# Nanobody swaps against HypA

The target is hydrogenase maturation factor HypA from Lentisphaerota: MHELALATSLVEQITAVMKYERASKLHSVRISIGRFSGVEKVALKFAFPMAAERTPAAGAKLIVEITDMKLKCRACGKETIAEIPLAKCGKCDSLDVEVVCGRELIIKSMEIE

The starting nanobody, numbered sequentially rather than by an antibody scheme: QVQLVETGGGLVQAGGSLRLSCATSGFIFNILVIGWYRQAPGKERELVASIILGSTTNYADSVKGRFTISRDNAKNTISLEMNSLKPDDTAVYYCNILIFKGGVTDNWGQGTQVTVSS

Modelled complex:
């Protein structure tokens, strides 16, 4: 599913947070997406207003940051930044690695009223 | 579902301190809201403290300056440090998280009793 499905999921998360905060208006939201996530930043920025229409998030500015994929090797214990879309240790070439961050879409902050 | 386990409750004299901990049974994913709630006998459950999006903290007016909420991401624990305790703080304290995992879900622990004697 494309960036519209991601934008819809993002609005669901935003709305849930706004409900907890008892916020009536969202001015902006900052998110991070993984460099190798396959998510197209420009397409997401176009899809977001459509998904947010008729919700409390309507009219909000979407700010998108790109995050590197960080790996921790279970074989050698080193942390490395993935340079290709492959979860492989940059030091010892082991495939036995954990993706520590930079794989998922994460809401970093929201400016609310 | 995520399992939440509270520990650290008990009996303490007025003016004393307690530290509550809440451990998750497994995953840390998109945690949107972390909260501590309390419910005294005959009263409604009320928000005590919360962390929003890992950074913004909120406190009930009745506990500001006395209670501190925190999260240790490395240990997957949520803590509530309670100082200058009063008898009015007597309640069952519940850990709560709002997470996104295939949808938004609201998760609660079973609670831990805090009793403050005068």
């Amino acid at each position: 599913m494309h960036e519209l499905a991601l934008a819809t999921s993002l609005v669901e998360q935003i709305t849930a947070v706004m409900k907890y905060e008892r916020a009536s208006k969202l001015h902006s939201v900052r998110i991070s997406i993984g460099r190798f996530s396959g998510v197209e930043k420009v397409a997401l920025k176009f899809a977001f207003p459509m998904a947010a229409e008729r919700t409390p998030a309507a009219g909000a500015k979407l700010i998108v940051e790109i995050t590197d994929m960080k790996l921790k090797c279970r074989a050698c214990g080193k942390e490395t930044i993935a340079e290709i879309p492959l979860a492989k240790c940059g030091k010892c070439d082991s495939l036995d690695v954990e993706v520590v961050c930079g794989r998922e879409l994460i809401i970093k902050s929201m400016e609310i009223e | 579902q995520v399992q939440l386990v509270e520990t650290g409750g008990g009996l303490v004299q007025a003016g004393g301190s307690l530290r509550l901990s809440c451990a998750t049974s497994g995953f840390i994913f998109n945690i949107l809201v972390i909260g501590w709630y309390r419910q005294a006998p005959g009263k409604e459950r009320e928000l005590v403290a919360s962390i929003i999006l890992g950074s913004t903290t909120n406190y009930a007016d009745s506990v500001k300056g006395r209670f501190t909420i925190s999260r240790d991401n490395a240990k997957n624990t949520i803590s509530l440090e309670m100082n200058s305790l009063k008898p009015d703080d007597t309640a069952v304290y519940y850990c709560n998280i709002l997470i996104f995992k295939g949808g938004v879900t609201d998760n609660w622990g079973q609670g831990t009793q805090v009793t403050v004697s005068s």

Nothing here is measured in a lab: both the structures and the effects of each change are a model's predictions.

## The base of CDR3 and the other loops

Problem: Binder N96, in CDR3, only grazes target Y20. How does N96T compare with the parent, the best design so far?

Solution: It is a large predicted loss, and the model cannot place the mutant with confidence. So faint a contact does not explain the drop.

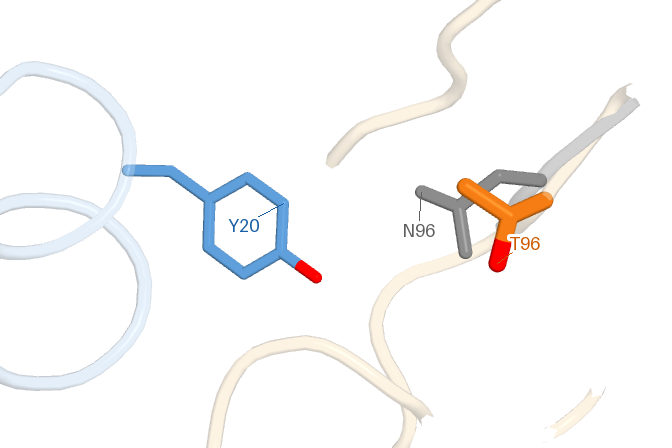
N96T laid onto the parent's pose near target Y20, with the old side chain gray, the new one orange and target residues blue. Throughout, dashed lines are the polar contacts of just the one model drawn; the discussion ignores those that don't recur across predictions.

Problem: In CDR1, N30 brushes target Q13, L105 and I106, while V33 packs against target Y20. What do N30Q and V33F do together?

Solution: The prediction hardly moves, and the parent stays. Q30 also brushes target I107, F33 adds contact with target E21, and binder S50 hydrogen-bonds to that glutamate. Extra contacts need not improve a design.

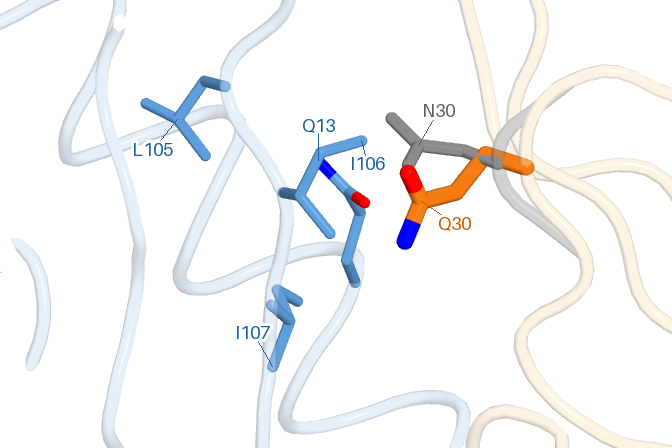
N30Q with target Q13, L105, I106 and I107.

Problem: S55, in CDR2, has no lasting contact with the target. Does S55T matter?

Solution: The model sees no real difference, so the swap is left behind. T55 makes no lasting contact either, which probably leaves its added methyl group with nothing to do.

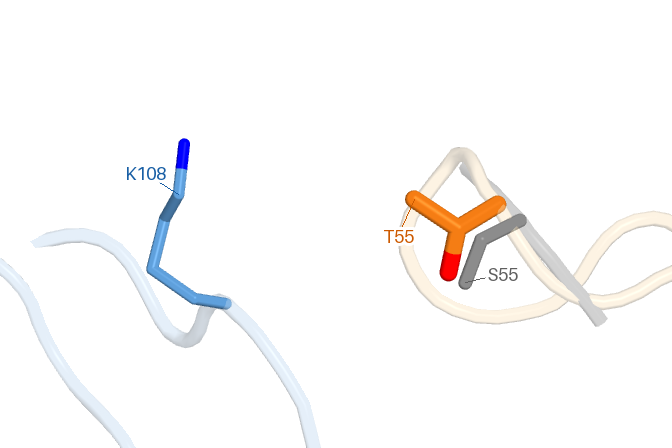
S55T with target K108.

## Along the target helix

Problem: N58 in CDR2 hydrogen-bonds to target E21, and D106 in CDR3 to target Y20. What follows from N58G with D106Y?

Solution: This mutant is far less likely to bind, by the model, and has no reliable pose. Glycine has no side chain to donate a hydrogen bond, and tyrosine replaces a small carboxylate with a bulky ring. Either could be responsible.

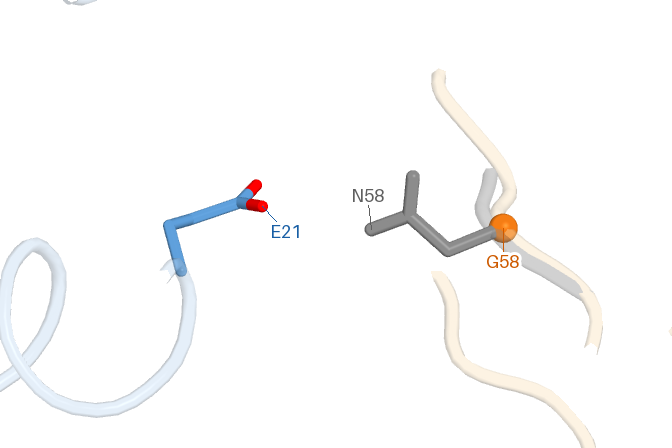
N58G laid onto the parent's pose, with target E21.

Problem: I52, in CDR2, rests against target E21. How does I52K fare?

Solution: A large predicted loss results, with no dependable pose. Although lysine could pair with glutamate, this site probably needs compact nonpolar packing against the glutamate's carbon chain.

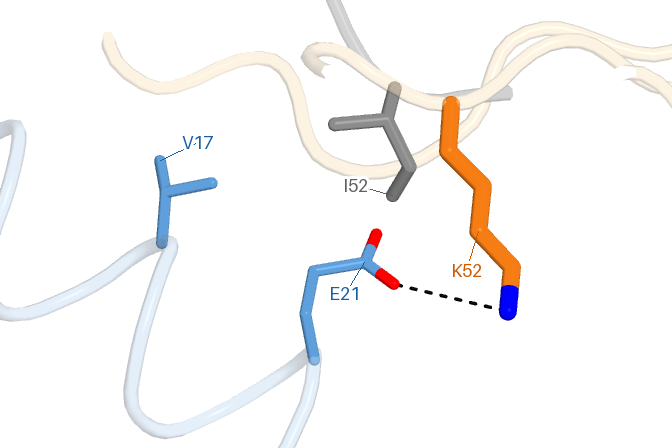
I52K with target V17 and E21.

Problem: V104, in CDR3, packs against target E12 and A16, and its backbone hydrogen-bonds to E12. What is the effect of V104G?

Solution: By the model, the mutant is much less likely to bind, and its placement is uncertain. Glycine keeps the backbone groups, so lost side-chain packing or a floppier loop is the likely cause.

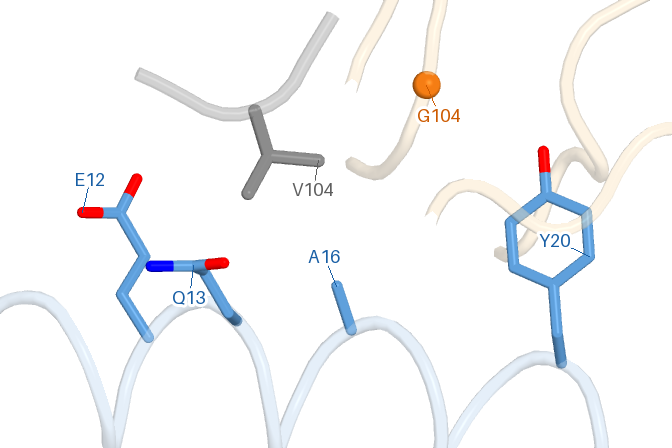
V104G laid onto the parent's pose, with target E12, Q13, A16 and Y20.

Problem: Also in CDR3, L98 lies against target A16 and Y20, and F100 against target Q13. What happens with L98M and F100Q?

Solution: The pair brings a large predicted loss and no trustworthy pose. A more flexible chain at 98 and a polar amide at 100 may both weaken the nonpolar cover over the helix, but their effects cannot be separated.

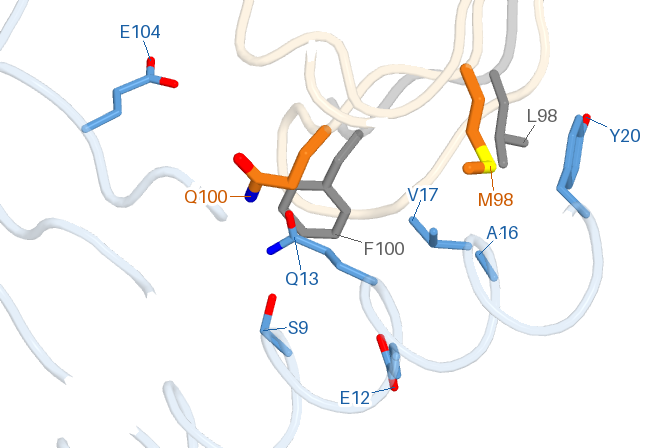
L98M and F100Q with target residues including Q13, A16, V17 and Y20.

Problem: In CDR1, F29 skims target E104, and L32 packs against target Q13 and V17. What about F29M with L32S?

Solution: The predicted loss is large, and the model settles on no pose. Small, polar serine would give up leucine's packing, making L32S the likelier cause, though neither swap is tested alone. The starting design is still the parent.

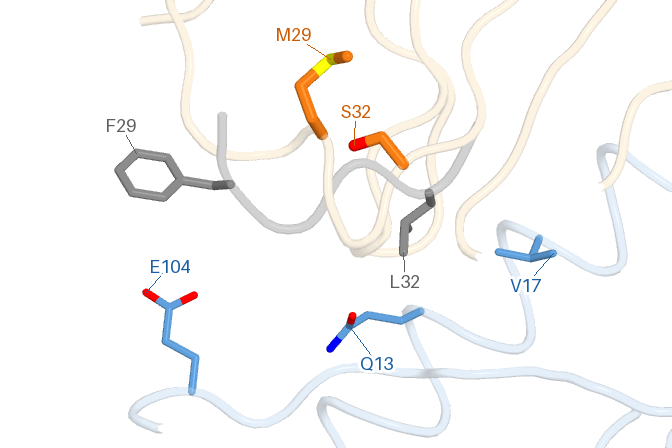
F29M and L32S laid onto the parent's pose, with target Q13, V17 and E104.

## The turn of CDR2

Problem: T56, in CDR2, makes no consistent contact with the target. What does T56Q change?

Solution: It gives a predicted gain and becomes the parent. Q56 packs against target S109 and hydrogen-bonds to the backbone of target M110, so its longer side chain apparently reaches a strand that threonine cannot. Elsewhere, binder V33 trades target Y20 for V17, S50 bonds to target E21, and D106 packs against Y20. Binder V104 loses its backbone hydrogen bond.

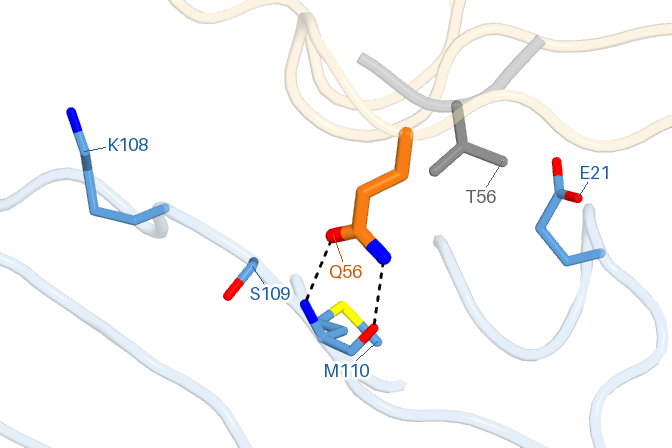
T56Q with target E21, K108, S109 and M110.

Problem: G54 in CDR2 has no stable target contact, while D106 both bonds to and packs against target Y20. How do G54Q and D106E perform?

Solution: The mutant is more likely to bind, by the model, and both swaps carry forward. Q54 lies against target K108. E106 only grazes target Y20, but binder V33 and the framework residues Y37 and L47 now pack against that tyrosine. Either the strand contact or the repacking could explain the gain.

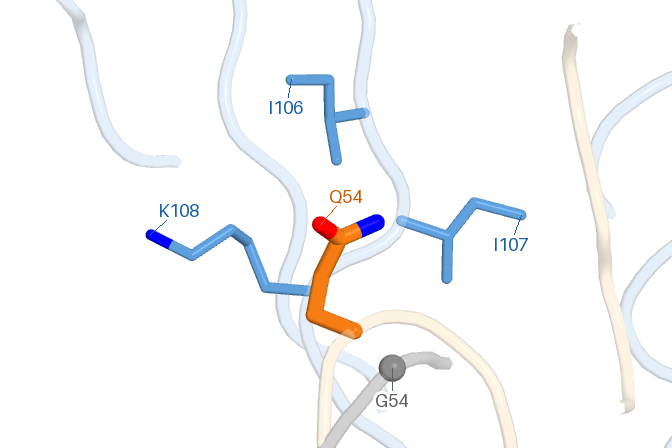
G54Q with target I106, I107 and K108.

## Around target Y20

Problem: In this parent, binder N96 hydrogen-bonds to target Y20 and packs against it. What does N96T do here?

Solution: This time it is a predicted gain, and the mutant becomes the parent. T96 keeps both interactions. Binder Y37 adds a hydrogen bond to the backbone of target Y20, L47 reaches target E21, and L98 moves from Y20 to target V17. Binder I52 loses a contact with V17, and Q54 lets go of target K108.

Compact threonine may suit the more enclosed setting Y20 now has. The same swap is a large predicted loss in the starting design, so its value depends on the surrounding residues.

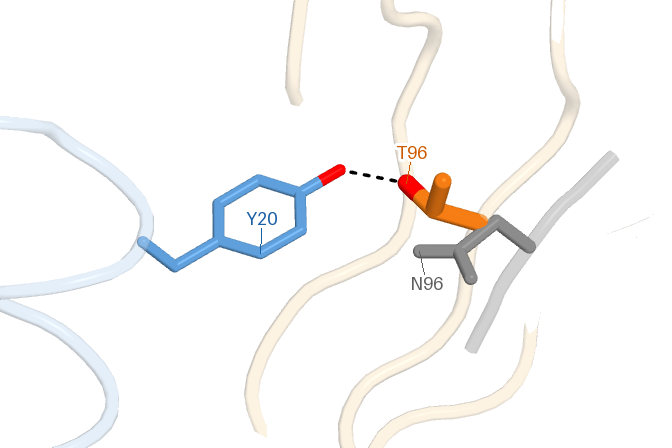
N96T with target Y20.

Problem: Binder T96 offers target Y20 both packing and a hydrogen bond. How does T96L compare?

Solution: The model predicts a loss, and T96 stays. L96 still packs, but its side chain cannot hydrogen-bond. Binder E106 bonds to Y20 instead and L98 returns to it, while V33 and L47 lose contact with it. The site seems to prefer a small polar residue.

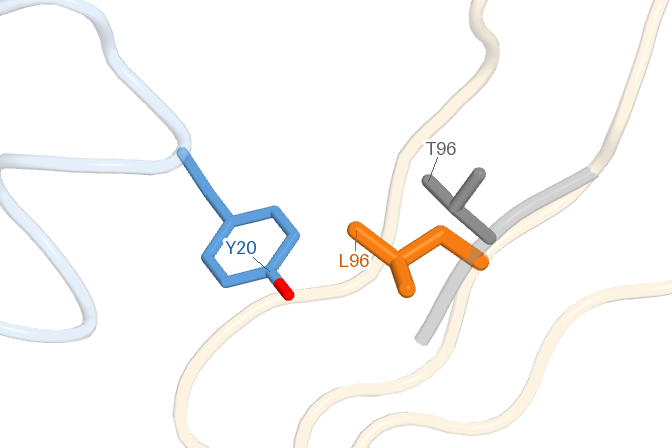
T96L with target Y20.

## Across the three loops

Problem: L32 in CDR1 covers target Q13 and V17, and G103 in CDR3 lightly touches target E12. What comes of L32K with G103V?

Solution: This mutant is less likely to bind, by the model. K32 packs against target Q13 and hydrogen-bonds to it but leaves V17, and V103 has no lasting contact. The new bond may not repay the lost nonpolar packing, or valine may strain the loop.

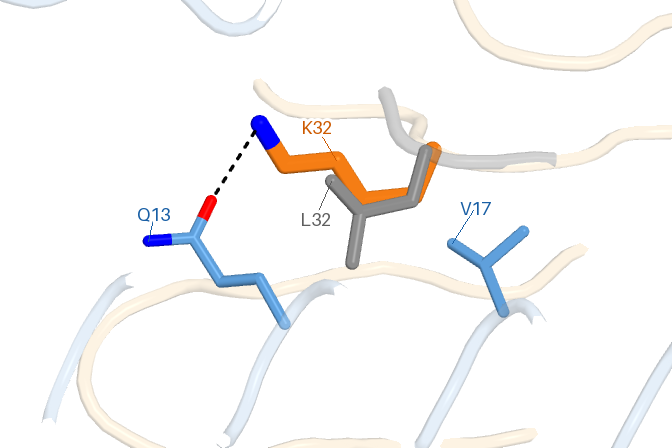
L32K with target Q13 and V17.

Problem: S50 in CDR2 hydrogen-bonds to target E21, and E106 in CDR3 grazes target Y20. What do S50G and E106P do?

Solution: Together they cause a large predicted loss, leaving no convincing pose. Glycine removes the hydroxyl that serves E21, and proline restricts the CDR3 backbone. Either or both could matter.

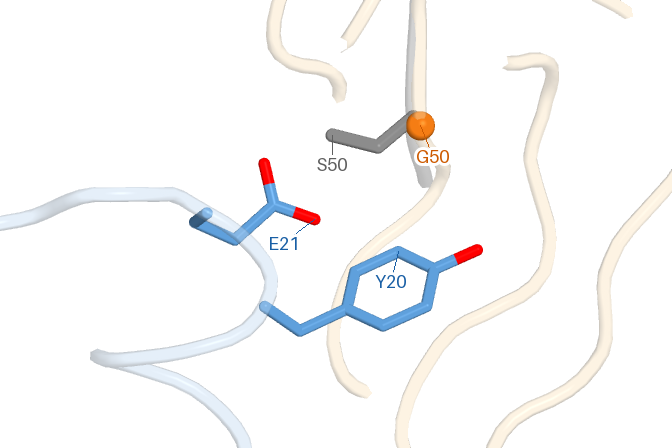
S50G with target Y20 and E21.

Problem: I28, in CDR1, has no regular contact with the target. Does I28V make a difference?

Solution: The prediction is essentially unchanged, and the parent stays. V28 also lies clear of the target, so trimming one carbon probably costs little.

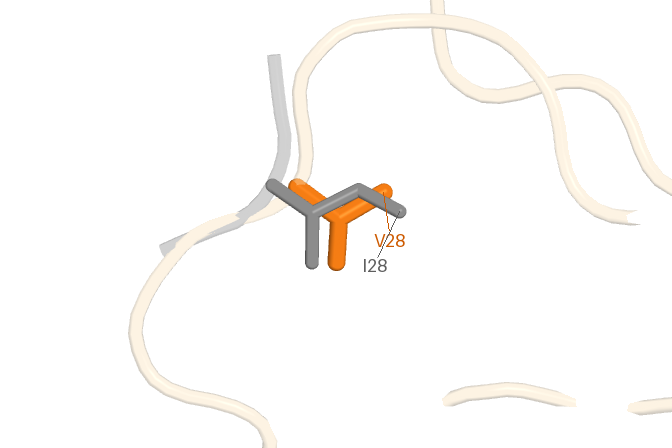
I28V, with no target residue close enough to draw.

Problem: Binder L32 packs against target Q13 and V17, and L53 in CDR2 against target I107, S109 and M110. How do L32F and L53I fare?

Solution: The mutant is far less likely to bind, by the model, which cannot dock it reliably. Both positions stay hydrophobic, so shape is the likely issue: phenylalanine is bulkier, and isoleucine branches closer to the backbone.

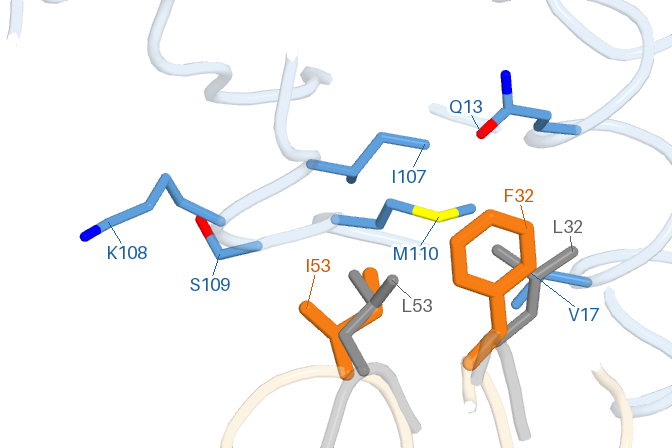
L32F and L53I with target residues including Q13, V17, I107, S109 and M110.

Problem: In this parent, F29 of CDR1 makes no sustained target contact. What does F29S do?

Solution: The model finds neither gain nor loss, and F29 is kept. S29 makes no sustained contact either. This tolerance supports the suspicion that L32S drives the earlier loss with F29M, although the parents differ.

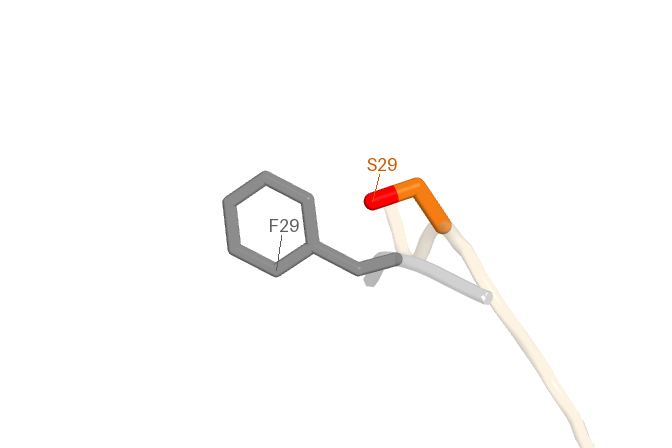
F29S, with no target residue near enough to show.

Problem: In CDR1, L32 sits against target Q13 and V17, and V33 against target V17 and Y20. What is the result of L32F with V33H?

Solution: A large predicted loss follows. The binder shifts position, F32 keeps only target V17, and H33 just brushes target Q13. Binder Y37 and L47 lose their hold on target Y20. Two adjacent rings may crowd the helix, though neither can be blamed alone.

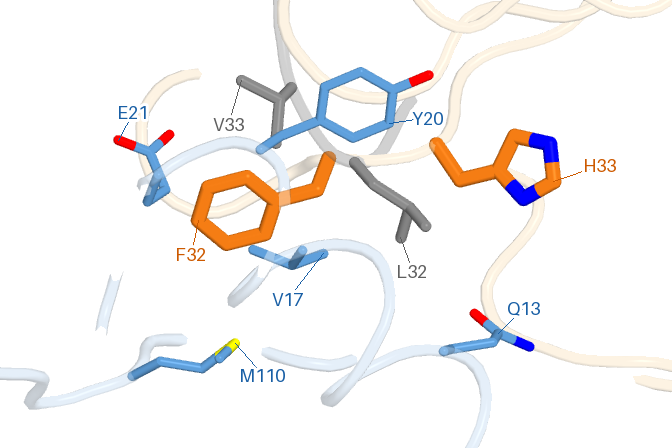
L32F and V33H with target Q13, V17, Y20, E21 and M110.

Problem: Binder Q56 packs against target S109 and hydrogen-bonds to the backbone of target M110. What does Q56N do?

Solution: The mutant is much less likely to bind, by the model, and Q56 stays. N56 only skims M110, losing both the packing and the bond. It has the same amide on a chain one carbon shorter, so reach is probably what counts.

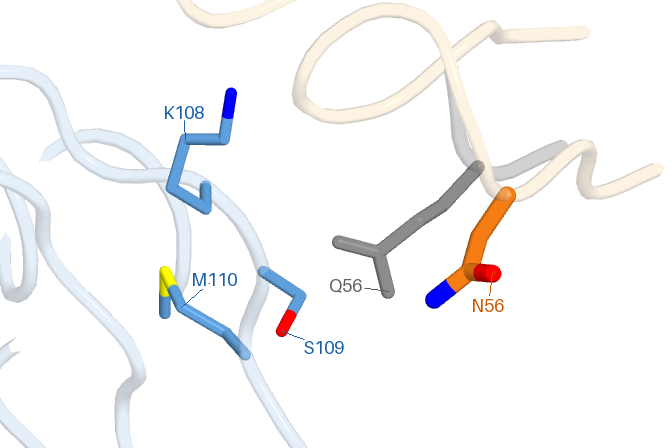
Q56N with target K108, S109 and M110.

## What HypA wants from a binder

The best design carries G54Q, T56Q, N96T and D106E. It shows a large predicted gain over the start, and its modelled interface is confident.

Its sequence is: QVQLVETGGGLVQAGGSLRLSCATSGFIFNILVIGWYRQAPGKERELVASIILQSQTNYADSVKGRFTISRDNAKNTISLEMNSLKPDDTAVYYCTILIFKGGVTENWGQGTQVTVSS

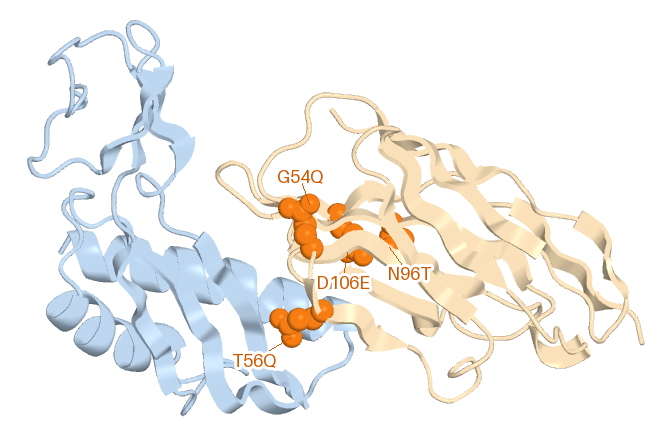
The final complex, with the target pale blue, the binder pale orange and the side chains that differ from the start as orange spheres.

Along the target helix from E12 to V17, the predictions favor nonpolar cover from binder L32, V33, L98, F100 and V104. Target Y20 is best enclosed by binder V33, Y37 and L47, with hydrogen bonds from T96, Y37 and the backbone of G35. Threonine at 96 is favored only with the other three swaps in place, not in the starting design.

At target E21, the favored arrangement pairs the hydrogen-bond donors S50 and N58 with nonpolar I52 and L47. On the target strand, binder L53 packs against I107, S109 and M110, and position 56 needs glutamine's reach to the M110 backbone.

The predictions argue against lysine at binder position 52, glycine at 104, leucine at 96 and asparagine at 56. Every mutant that replaces L32 or removes a donor to target E21 also fares worse, though each carries a second swap. The swaps tried alone at binder positions 28, 29 and 55 make little predicted difference.